Antibody variants against a Virgibacillus cupin

Our target is a cupin from Virgibacillus, and the sequence here may be just one domain of the protein. The site is a patch of strands and adjoining loops, where charged side chains lie among aromatic and aliphatic ones.

The target sequence: MKIYRFSTAYAKQVTAHESKNLSITPLLKLDKASIQMSYLYLEAGGVVGEHAASTDQLLFVVEGSGEVKGAEGYFLPVQKGEAVYWEQNERHVTQSEHGLTAIVVEAAILNLSHDICAEMIERNERY

The binder is an antibody Fv, with a heavy chain (HC) and a light chain (LC), and it starts as: VH: QVQLVQSGAEVKKPGSSVKVSCKASGGSFSVDDMHWVRQAPGQGLEWIGRIVPSDGYTNYNQKFKGRATITADKSTSTAYMELSSLRSEDTAVYYCARRSGGSGDFLFYWGQGTLVTVSS VL: QIQLTQSPSSLSASVGDRVTITCSASSSVYASYWYQQKPGKAPKAWIYYTNKLASGVPSRFSGSGSGTDYTLTISSLQPEDFATYYCQQSNKLLVTFGGGTKVEIK

Here is the predicted structure of the unmutated complex.
């Protein structure tokens, strides 16, 4: 499991189309790939039960906060502006005491290491 | 509100097996894992293992691998822990425990405990 | 497998004393979890994520630490705090508990 943090520090400034005061972070770049994308609503006290990922999976936290677990075997906190990556077959759990909203992207391969403009959070780092 | 109710106390002979039950109510049984923890008289807490009821996935403390079997029956919301080849040192109170959402790896809900006594 | 060593194994203190219990891990863990257990009862959830109090836990309790070293502190010991305290971790889906610290009121 890997956790990424998005911020303007890692965003690219864009002036195309005479844009002003705009920065973007490309999230995914997939060529001729099949993806499934879902908007996830996890209410307070909610749990996405433990299971093995059927494909590579990204969970982008849009609102709120929660906790995630992967192969490391313990929960890590996550919040708005962060994303979680799980590999195919990795067992994972998502839970939230106060609720969260997220976008989930699933694809056969989400090769992220060089295309994601974000800070990768180390597992022993406190947020 | 989650409640965990365990089967009653048992007296067993060395070399036999015991199967302790834990019935969950007031929550979603299949979603969260169920843990088993024991406590020998005057001793600390010892983790035995866990099960994910939705798909039957288990993890065991290496000390109990080959002797402990954890199962779950979703239709009755009941988890089981079976310990084989019992020895006098297996005399303990056996607890089931579950997590609460949003509290990390915290075992928030505990059963009342089941005393298993192994004596000749 | 990560071993948790609690210190002291027991202590005796007066009402109003500051009490500190330590939990040392054999290798780094993300967070510690603490349980209170009174005689003849199941453990009670006490402190989670190192420093967060479970509901109903008095504010005289606190937790701290990182890496391998974690503590539970009672700022002003009360008679109802007589209990055994256990630390816990769950790295790699393997749960381990500390050996416990028995707190006795003088």
């Amino acid at each position: 499991m890997k956790i990424y943090r998005f911020s303007t520090a890692y965003a690219k400034q864009v002036t195309a189309h005479e844009s002003k005061n705009l920065s973007i972070t490309p999230l995914l770049k997939l060529d001729k790939a099949s993806i499934q994308m879902s908007y996830l609503y996890l209410e307070a006290g909610g749990v996405v039960g433990e299971h093995a990922a059927s494909t590579d999976q990204l969970l982008f936290v849009v609102e709120g906060s929660g906790e995630v677990k992967g192969a490391e075997g313990y929960f890590l906190p996550v919040q708005k502006g962060e994303a979680v990556y799980w590999e195919q077959n990795e067992r994972h759990v998502t839970q939230s005491e106060h609720g969260l909203t997220a976008i989930v992207v699933e694809a056969a391969i989400l090769n992220l290491s060089h295309d994601i403009c974000a800070e990768m959070i180390e597992r022993n780092e406190r947020y | 509100q989650v409640q965990l109710v365990q089967s009653g106390a048992e007296v067993k002979k060395p070399g036999s097996s015991v199967k302790v039950s834990c019935k969950a109510s007031g929550g979603s049984f299949s979603v969260d894992d169920m843990h088993w923890v024991r406590q020998a008289p005057g001793q600390g807490l010892e983790w035995i293992g866990r099960i994910v009821p939705s798909d039957g996935y288990t993890n065991y403390n290496q000390k109990f691998k080959g002797r402990a079997t954890i199962t779950a029956d979703k239709s009755t919301s009941t988890a089981y822990m079976e310990l084989s080849s019992l020895r006098s040192e297996d005399t303990a109170v056996y607890y089931c425990a579950r997590r609460s959402g949003g509290s990390g790896d915290f075992l928030f809900y505990w059963g009342q405990g089941t005393l298993v006594t192994v004596s000749s | 497998q990560i071993q948790l060593t609690q210190s002291p194994s027991s202590l005796s203190a007066s009402v109003g004393d500051r009490v500190t219990i330590t939990c040392s891990a054999s290798s780094s863990v993300y967070a510690s979890y603490w349980y209170q257990q009174k005689p003849g009862k199941a453990p009670k959830a006490w402190i989670y994520y190192t420093n967060k109090l479970a509901s109903g836990v008095p504010s005289r309790f606190s937790g701290s630490g990182s890496g391998t070293d974690y503590t539970l502190t009672i700022s002003s010991l009360q008679p109802e705090d007589f209990a055994t305290y256990y630390c816990q971790q769950s790295n790699k889906l393997l749960v381990t508990f500390g050996g416990g610290t028995k707190v006795e009121i003088k």

Every structure and binding outcome we discuss is a computed prediction, with nothing measured at the bench. Binder residues carry HC or LC and are numbered sequentially along each chain, while unprefixed residues belong to the target. We compare each trial with the baseline, the best design so far.

Trial 1. We begin in CDR-L1 with LC Y30I, where the tyrosine lies against target Y74, L76, P77, R123 and N124. Basically, the replacement leaves predicted binding about where it was, and the baseline stands. Isoleucine still reaches Y74, L76 and N124, which suggests that the ring's wider coverage adds little.

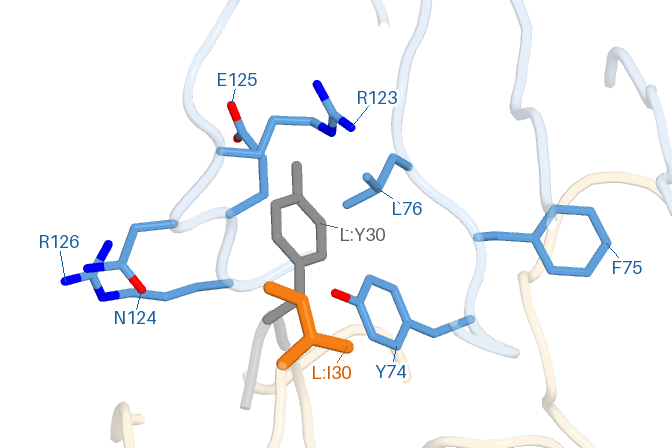
LC Y30I near target Y74, L76, R123 and N124, with the old side chain gray, the new one orange and target residues blue. Throughout, dashed lines are the polar contacts of just the one model drawn; the text goes by what most predictions agree on, which may be fewer bonds.

Trial 2. LC L93Y changes a CDR-L3 leucine that rests against target G73. Applied to the baseline, it strongly favors predicted binding, and we carry it forward. The tyrosine lies along K69, G70, A71 and G73, hydrogen-bonds to the backbones of G70 and R91, and makes a backbone-to-backbone bond with G73, although LC N91 loses its packing against Y74. The gain plausibly comes from offering a polar group to a polar surface, which leucine's side chain cannot do.

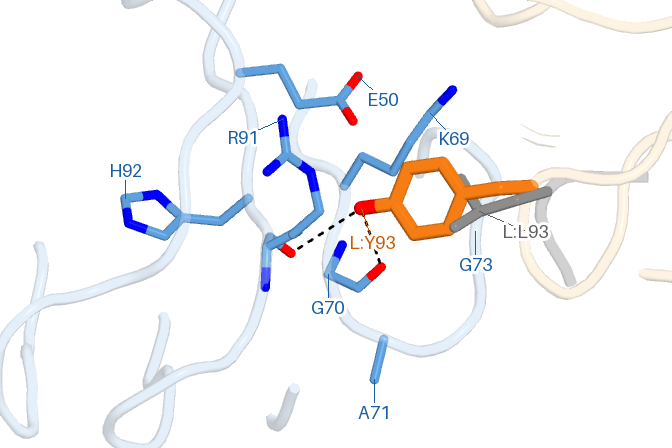
LC L93Y with target K69, G70, A71, G73 and R91.

Trial 3. In CDR-H2, HC Y57P replaces a tyrosine that leans on target R91. With this replacement, the modelled complex seems about as tightly bound, so we keep the baseline. Proline also meets R91, and the backbone of HC S103 picks up a hydrogen bond to E67. A small ring apparently serves as well as a large one here.

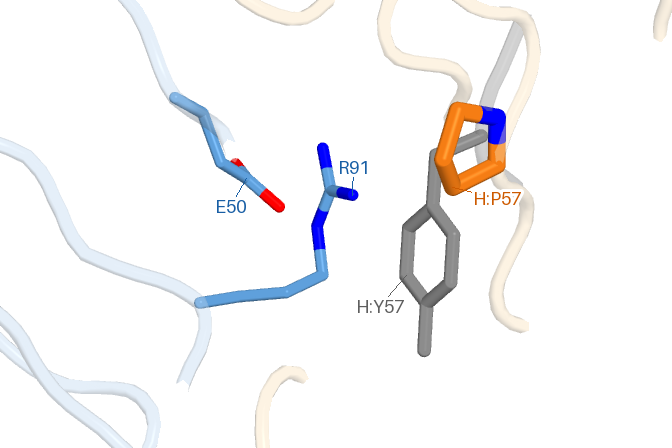
HC Y57P beside target E50 and R91.

Trial 4. HC R50H, also in CDR-H2, replaces an arginine that forms a salt bridge with target E50. This pushes predicted binding downward, and the arginine stays. Histidine finds no consistent partner on the target, probably because it is too short, and too rarely charged, to maintain the bridge.

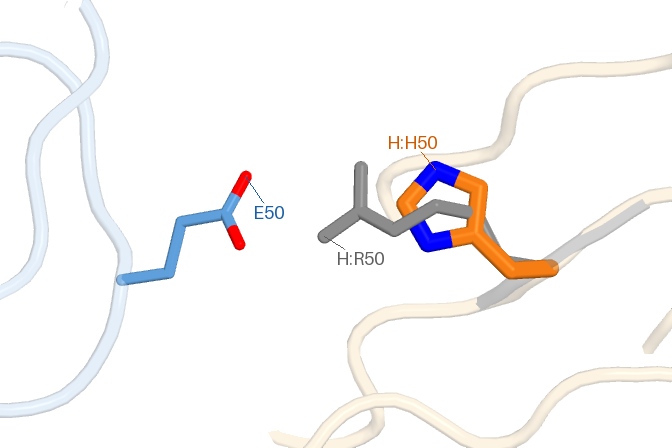
HC R50H and target E50.

Trial 5. Here HC Y57K comes with HC D105P. The tyrosine contacts target R91, while the CDR-H3 aspartate forms a salt bridge with K69, sits against Y74 and F75, and hydrogen-bonds to the F75 backbone. Applied to the baseline, the pair heavily disfavors predicted binding and is dropped. The variant cannot be placed reliably on the target, so we have no new contacts to read. Proline removes a charge and restricts the loop, and lysine may repel R91, but we cannot divide the blame.

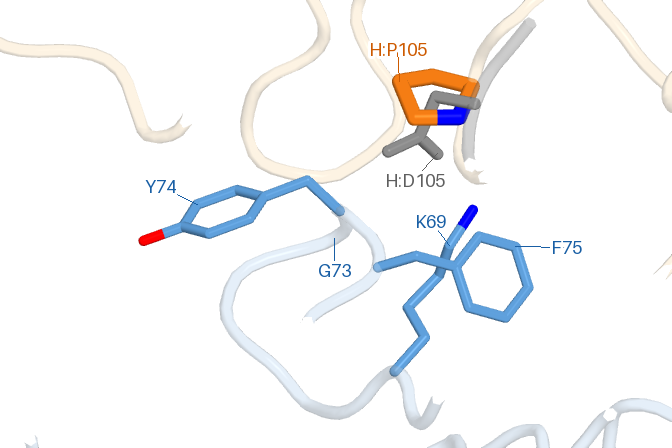
HC D105P with target K69, Y74 and F75, the variant superimposed on the earlier design's pose.

Trial 6. HC V52N in CDR-H2 is paired with HC R99E in CDR-H3. The valine touches target E50, and the arginine lies against F75 and hydrogen-bonds to Q95, close to the similarly charged K69. With both replacements, the modelled complex seems far more loosely bound, and we take neither. The glutamate forms a salt bridge with K69, but the F75 and Q95 contacts go, and the asparagine only grazes E50 and R91. The new charge pair apparently cannot repay what is lost at one or both positions.

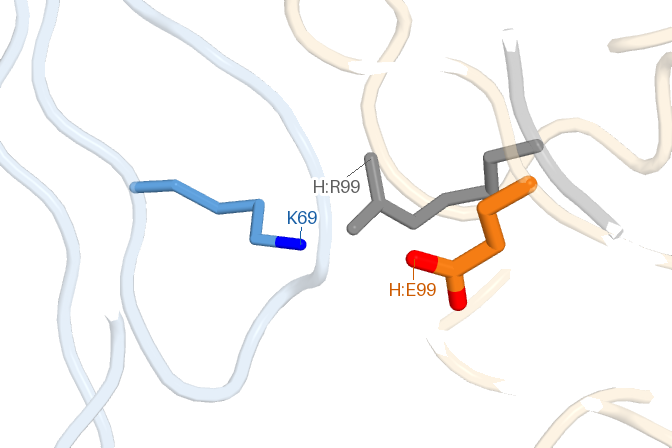
HC R99E beside target K69, with the old binder superimposed on the new pose.

Trial 7. HC S103D and HC D105I both fall in CDR-H3. The serine only brushes target E67 and Q95, whereas the aspartate engages K69, Y74 and F75. Together they push predicted binding sharply downward, and the baseline holds. Neither new residue keeps a stable contact, and despite some new LC packing, the hydrogen bonds from HC G104 to E67 and LC Y93 to R91 disappear. Losing HC D105 is a likely cause, though a new negative charge near E67 could also contribute.

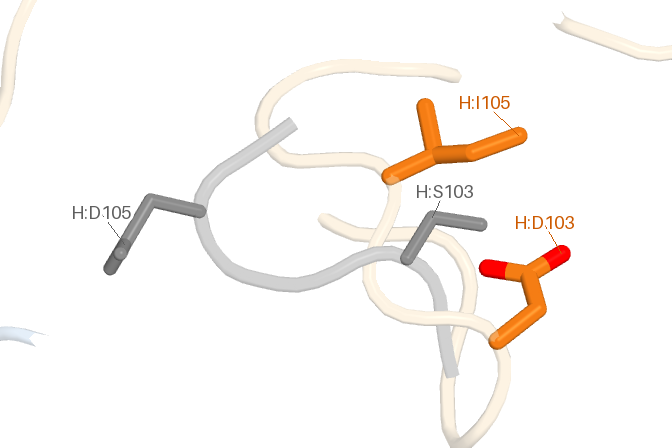
HC D105I and HC S103D, with the old binder superimposed on the new pose and no target residue near enough to draw.

Trial 8. HC G101I in CDR-H3 comes with LC S90V in CDR-L3. The glycine has only faint contact with target Q95, S96 and E97, as does the serine with G73 and Y74. Applied to the baseline, the pair favors predicted binding, and we carry both forward. Isoleucine settles against G45, V47, Q95, S96 and E97, valine meets Y74, and the backbones of HC G102 and HC S103 gain hydrogen bonds to E67. Filling loosely occupied space with nonpolar side chains probably helps, but we cannot credit either replacement alone.

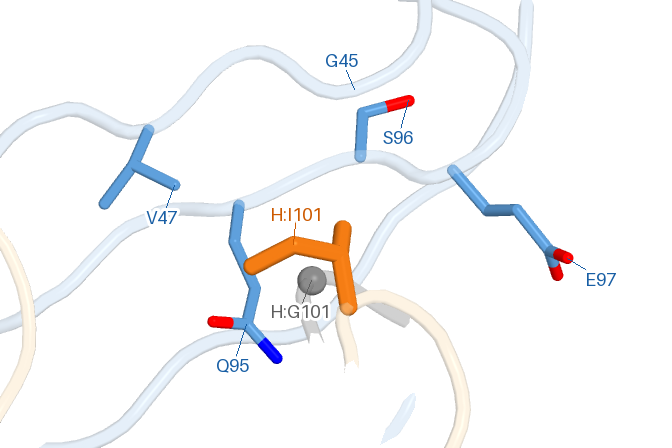
HC G101I among target G45, V47, Q95, S96 and E97.

Trial 9. HC S100T and LC N91S alter a CDR-H3 serine that skims target Q95 and a CDR-L3 asparagine that skims E72 and Y74. With these replacements, the modelled complex seems about as tightly bound, and the baseline is unchanged. Both new residues remain just as peripheral, which may explain the result, although LC Y49 loses contact with F75 and P77.

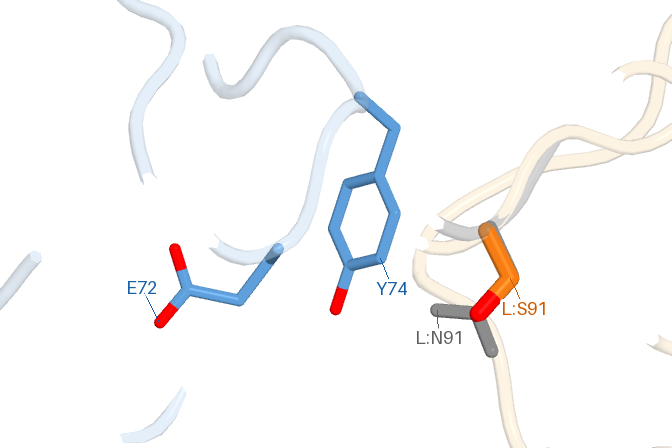
LC N91S near target E72 and Y74.

Trial 10. LC Y30D returns us to the CDR-L1 tyrosine, now against target Y74, L76, P77, N124 and E125. Basically, predicted binding moves neither up nor down, so the tyrosine stays. Aspartate touches Y74, L76 and R123 and hydrogen-bonds to the N124 backbone. Since aromatic, aliphatic and acidic residues fare alike, this position looks permissive.

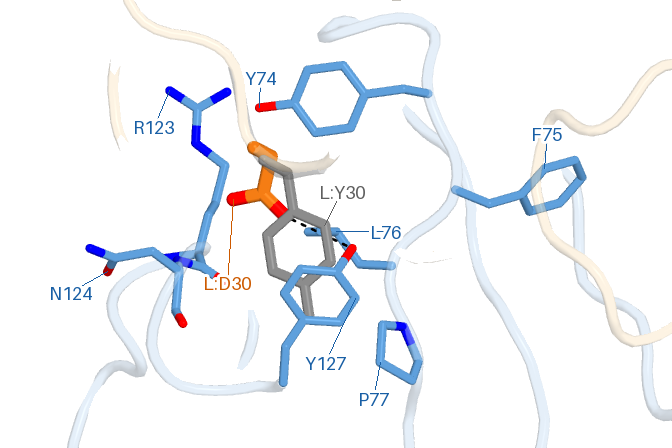
LC Y30D with target Y74, L76, P77, R123 and N124.

Trial 11. HC S54W replaces a CDR-H2 serine that scarcely reaches target E50. Applied to the baseline, it is predicted to be roughly binding-neutral, and we leave it behind. Tryptophan hydrogen-bonds to the E50 backbone and rests on H51. These added contacts do not explain the lack of a gain.

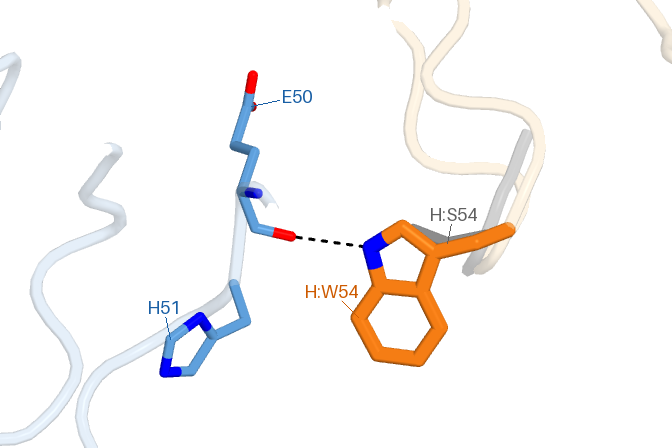
HC S54W beside target E50 and H51.

Trial 12. HC V52L lengthens the CDR-H2 side chain that sits against target E50. With leucine, the computed complex seems about as firmly held, and we retain valine. Leucine touches the same glutamate and nothing new, so its extra carbon appears to be tolerated without being useful.

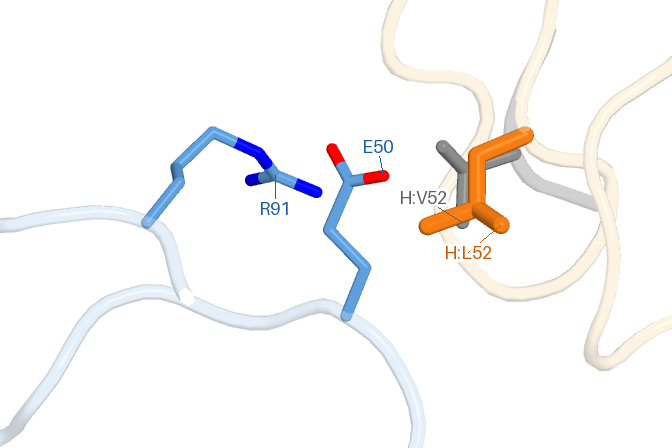
HC V52L near target E50 and R91.

Trial 13. LC Y93D replaces the CDR-L3 tyrosine that covers target K69, G70 and G73 and bonds to the G70 and R91 backbones. Predicted binding essentially stays put, as does the baseline. Aspartate keeps contact with G73, bonds to it backbone to backbone, and forms a salt bridge with K69. However, it sits near the negative E50, and HC D105 loses its own bridge to K69. One set of polar interactions seems to substitute for another, so the ring itself may be dispensable.

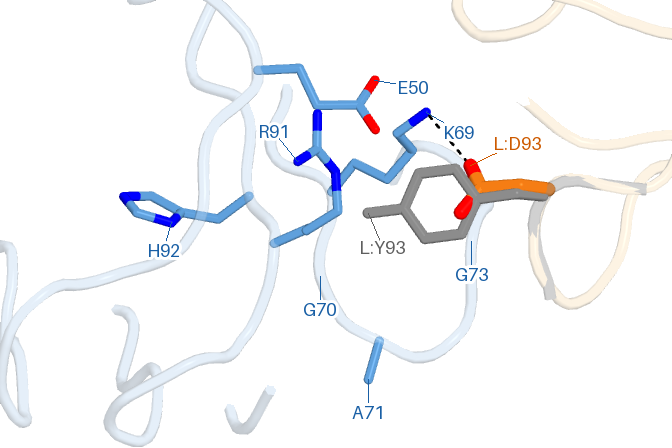
LC Y93D with target E50, K69, G70, G73 and R91.

Trial 14. HC D55F replaces the CDR-H2 aspartate that forms a salt bridge with target R91. Applied to the baseline, it strongly disfavors predicted binding, and we keep the aspartate. No dependable bound arrangement emerges for this variant. The replacement acts alone, so the position matters, presumably because a bulky, uncharged ring cannot supply the charge that R91 pairs with.

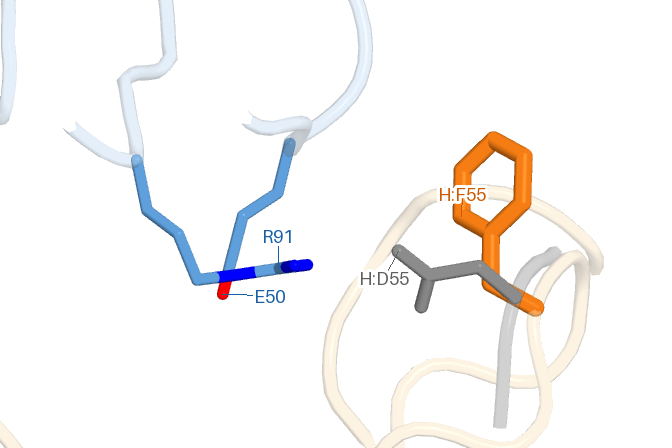
HC D55F near target E50 and R91, the variant superimposed on the earlier design's pose.

Trial 15. LC Y49F comes with LC N91K. The CDR-L2 tyrosine hydrogen-bonds to target E67 and lies against E67, F75 and P77, while the asparagine just brushes E72 and Y74. With the pair, the modelled complex seems no tighter or looser, and neither is kept. Phenylalanine retains packing with E67 and F75, and lysine stays peripheral. The hydroxyl's bond to E67 goes, as do those from HC G102 and HC S103, suggesting that E67 does not need every partner.

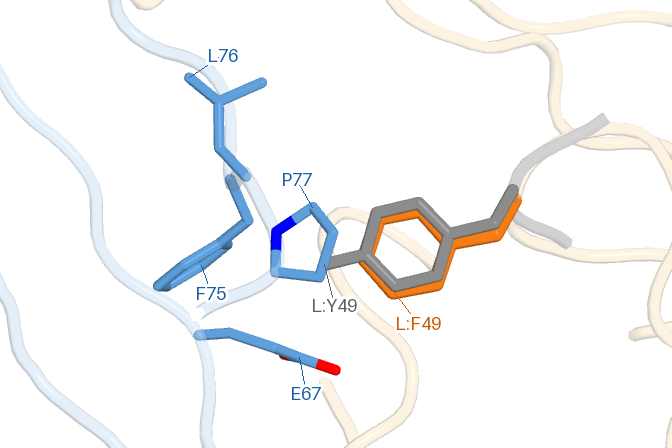
LC Y49F beside target E67, F75 and P77.

Trial 16. HC I101V shortens the side chain spanning target G45, V47, Q95, S96 and E97, while LC V90I lengthens the one on Y74. Basically, the pair pushes predicted binding in neither direction, and the baseline remains. HC V101 still meets G45, Q95 and S96, and LC I90 still meets Y74. Branched nonpolar character may matter more here than exact size, though opposing effects could cancel.

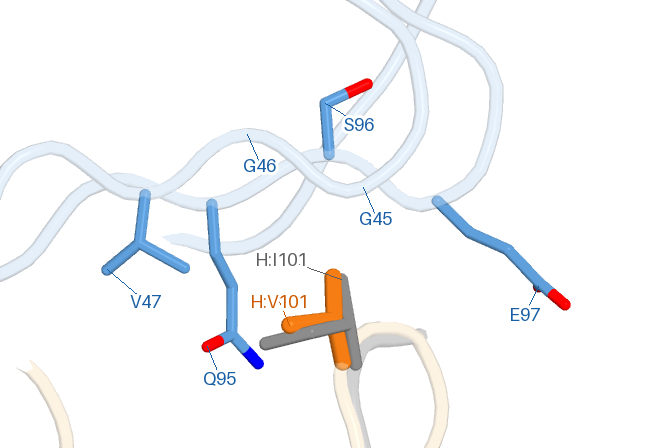
HC I101V among target G45, V47, Q95, S96 and E97.

The best design overall carries LC L93Y, HC G101I and LC S90V, and it is predicted to bind far better than the start.

Its sequence: VH: QVQLVQSGAEVKKPGSSVKVSCKASGGSFSVDDMHWVRQAPGQGLEWIGRIVPSDGYTNYNQKFKGRATITADKSTSTAYMELSSLRSEDTAVYYCARRSIGSGDFLFYWGQGTLVTVSS VL: QIQLTQSPSSLSASVGDRVTITCSASSSVYASYWYQQKPGKAPKAWIYYTNKLASGVPSRFSGSGSGTDYTLTISSLQPEDFATYYCQQVNKYLVTFGGGTKVEIK

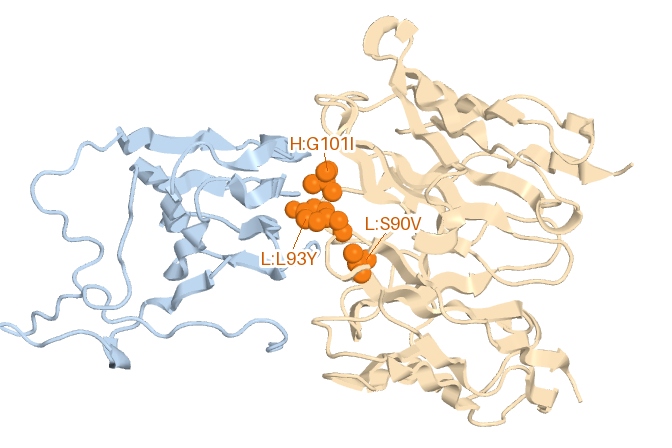
The whole final complex, with the target pale blue, the binder pale orange and side chains that differ from the start as orange spheres.

So what does this target want? The predictions favor complementary charges in CDR-H2, with HC R50 facing target E50 and HC D55 facing target R91. At LC position 93, they prefer tyrosine or aspartate, both able to make polar contacts around target K69, over leucine. They also favor branched nonpolar residues at HC 101 and LC 90, taken together, against the target's G45 and Q95 patch and its Y74. Retaining HC R99 and HC D105 around target F75 is favored too, although that evidence comes only from paired replacements.

The predictions are relaxed about LC positions 30, 49 and 91 and HC positions 54 and 100, at least for the residues tried, and they accept HC V52L and HC Y57P. What they argue against is replacing those charged HC residues, or assuming that an added salt bridge or a larger side chain must improve predicted binding.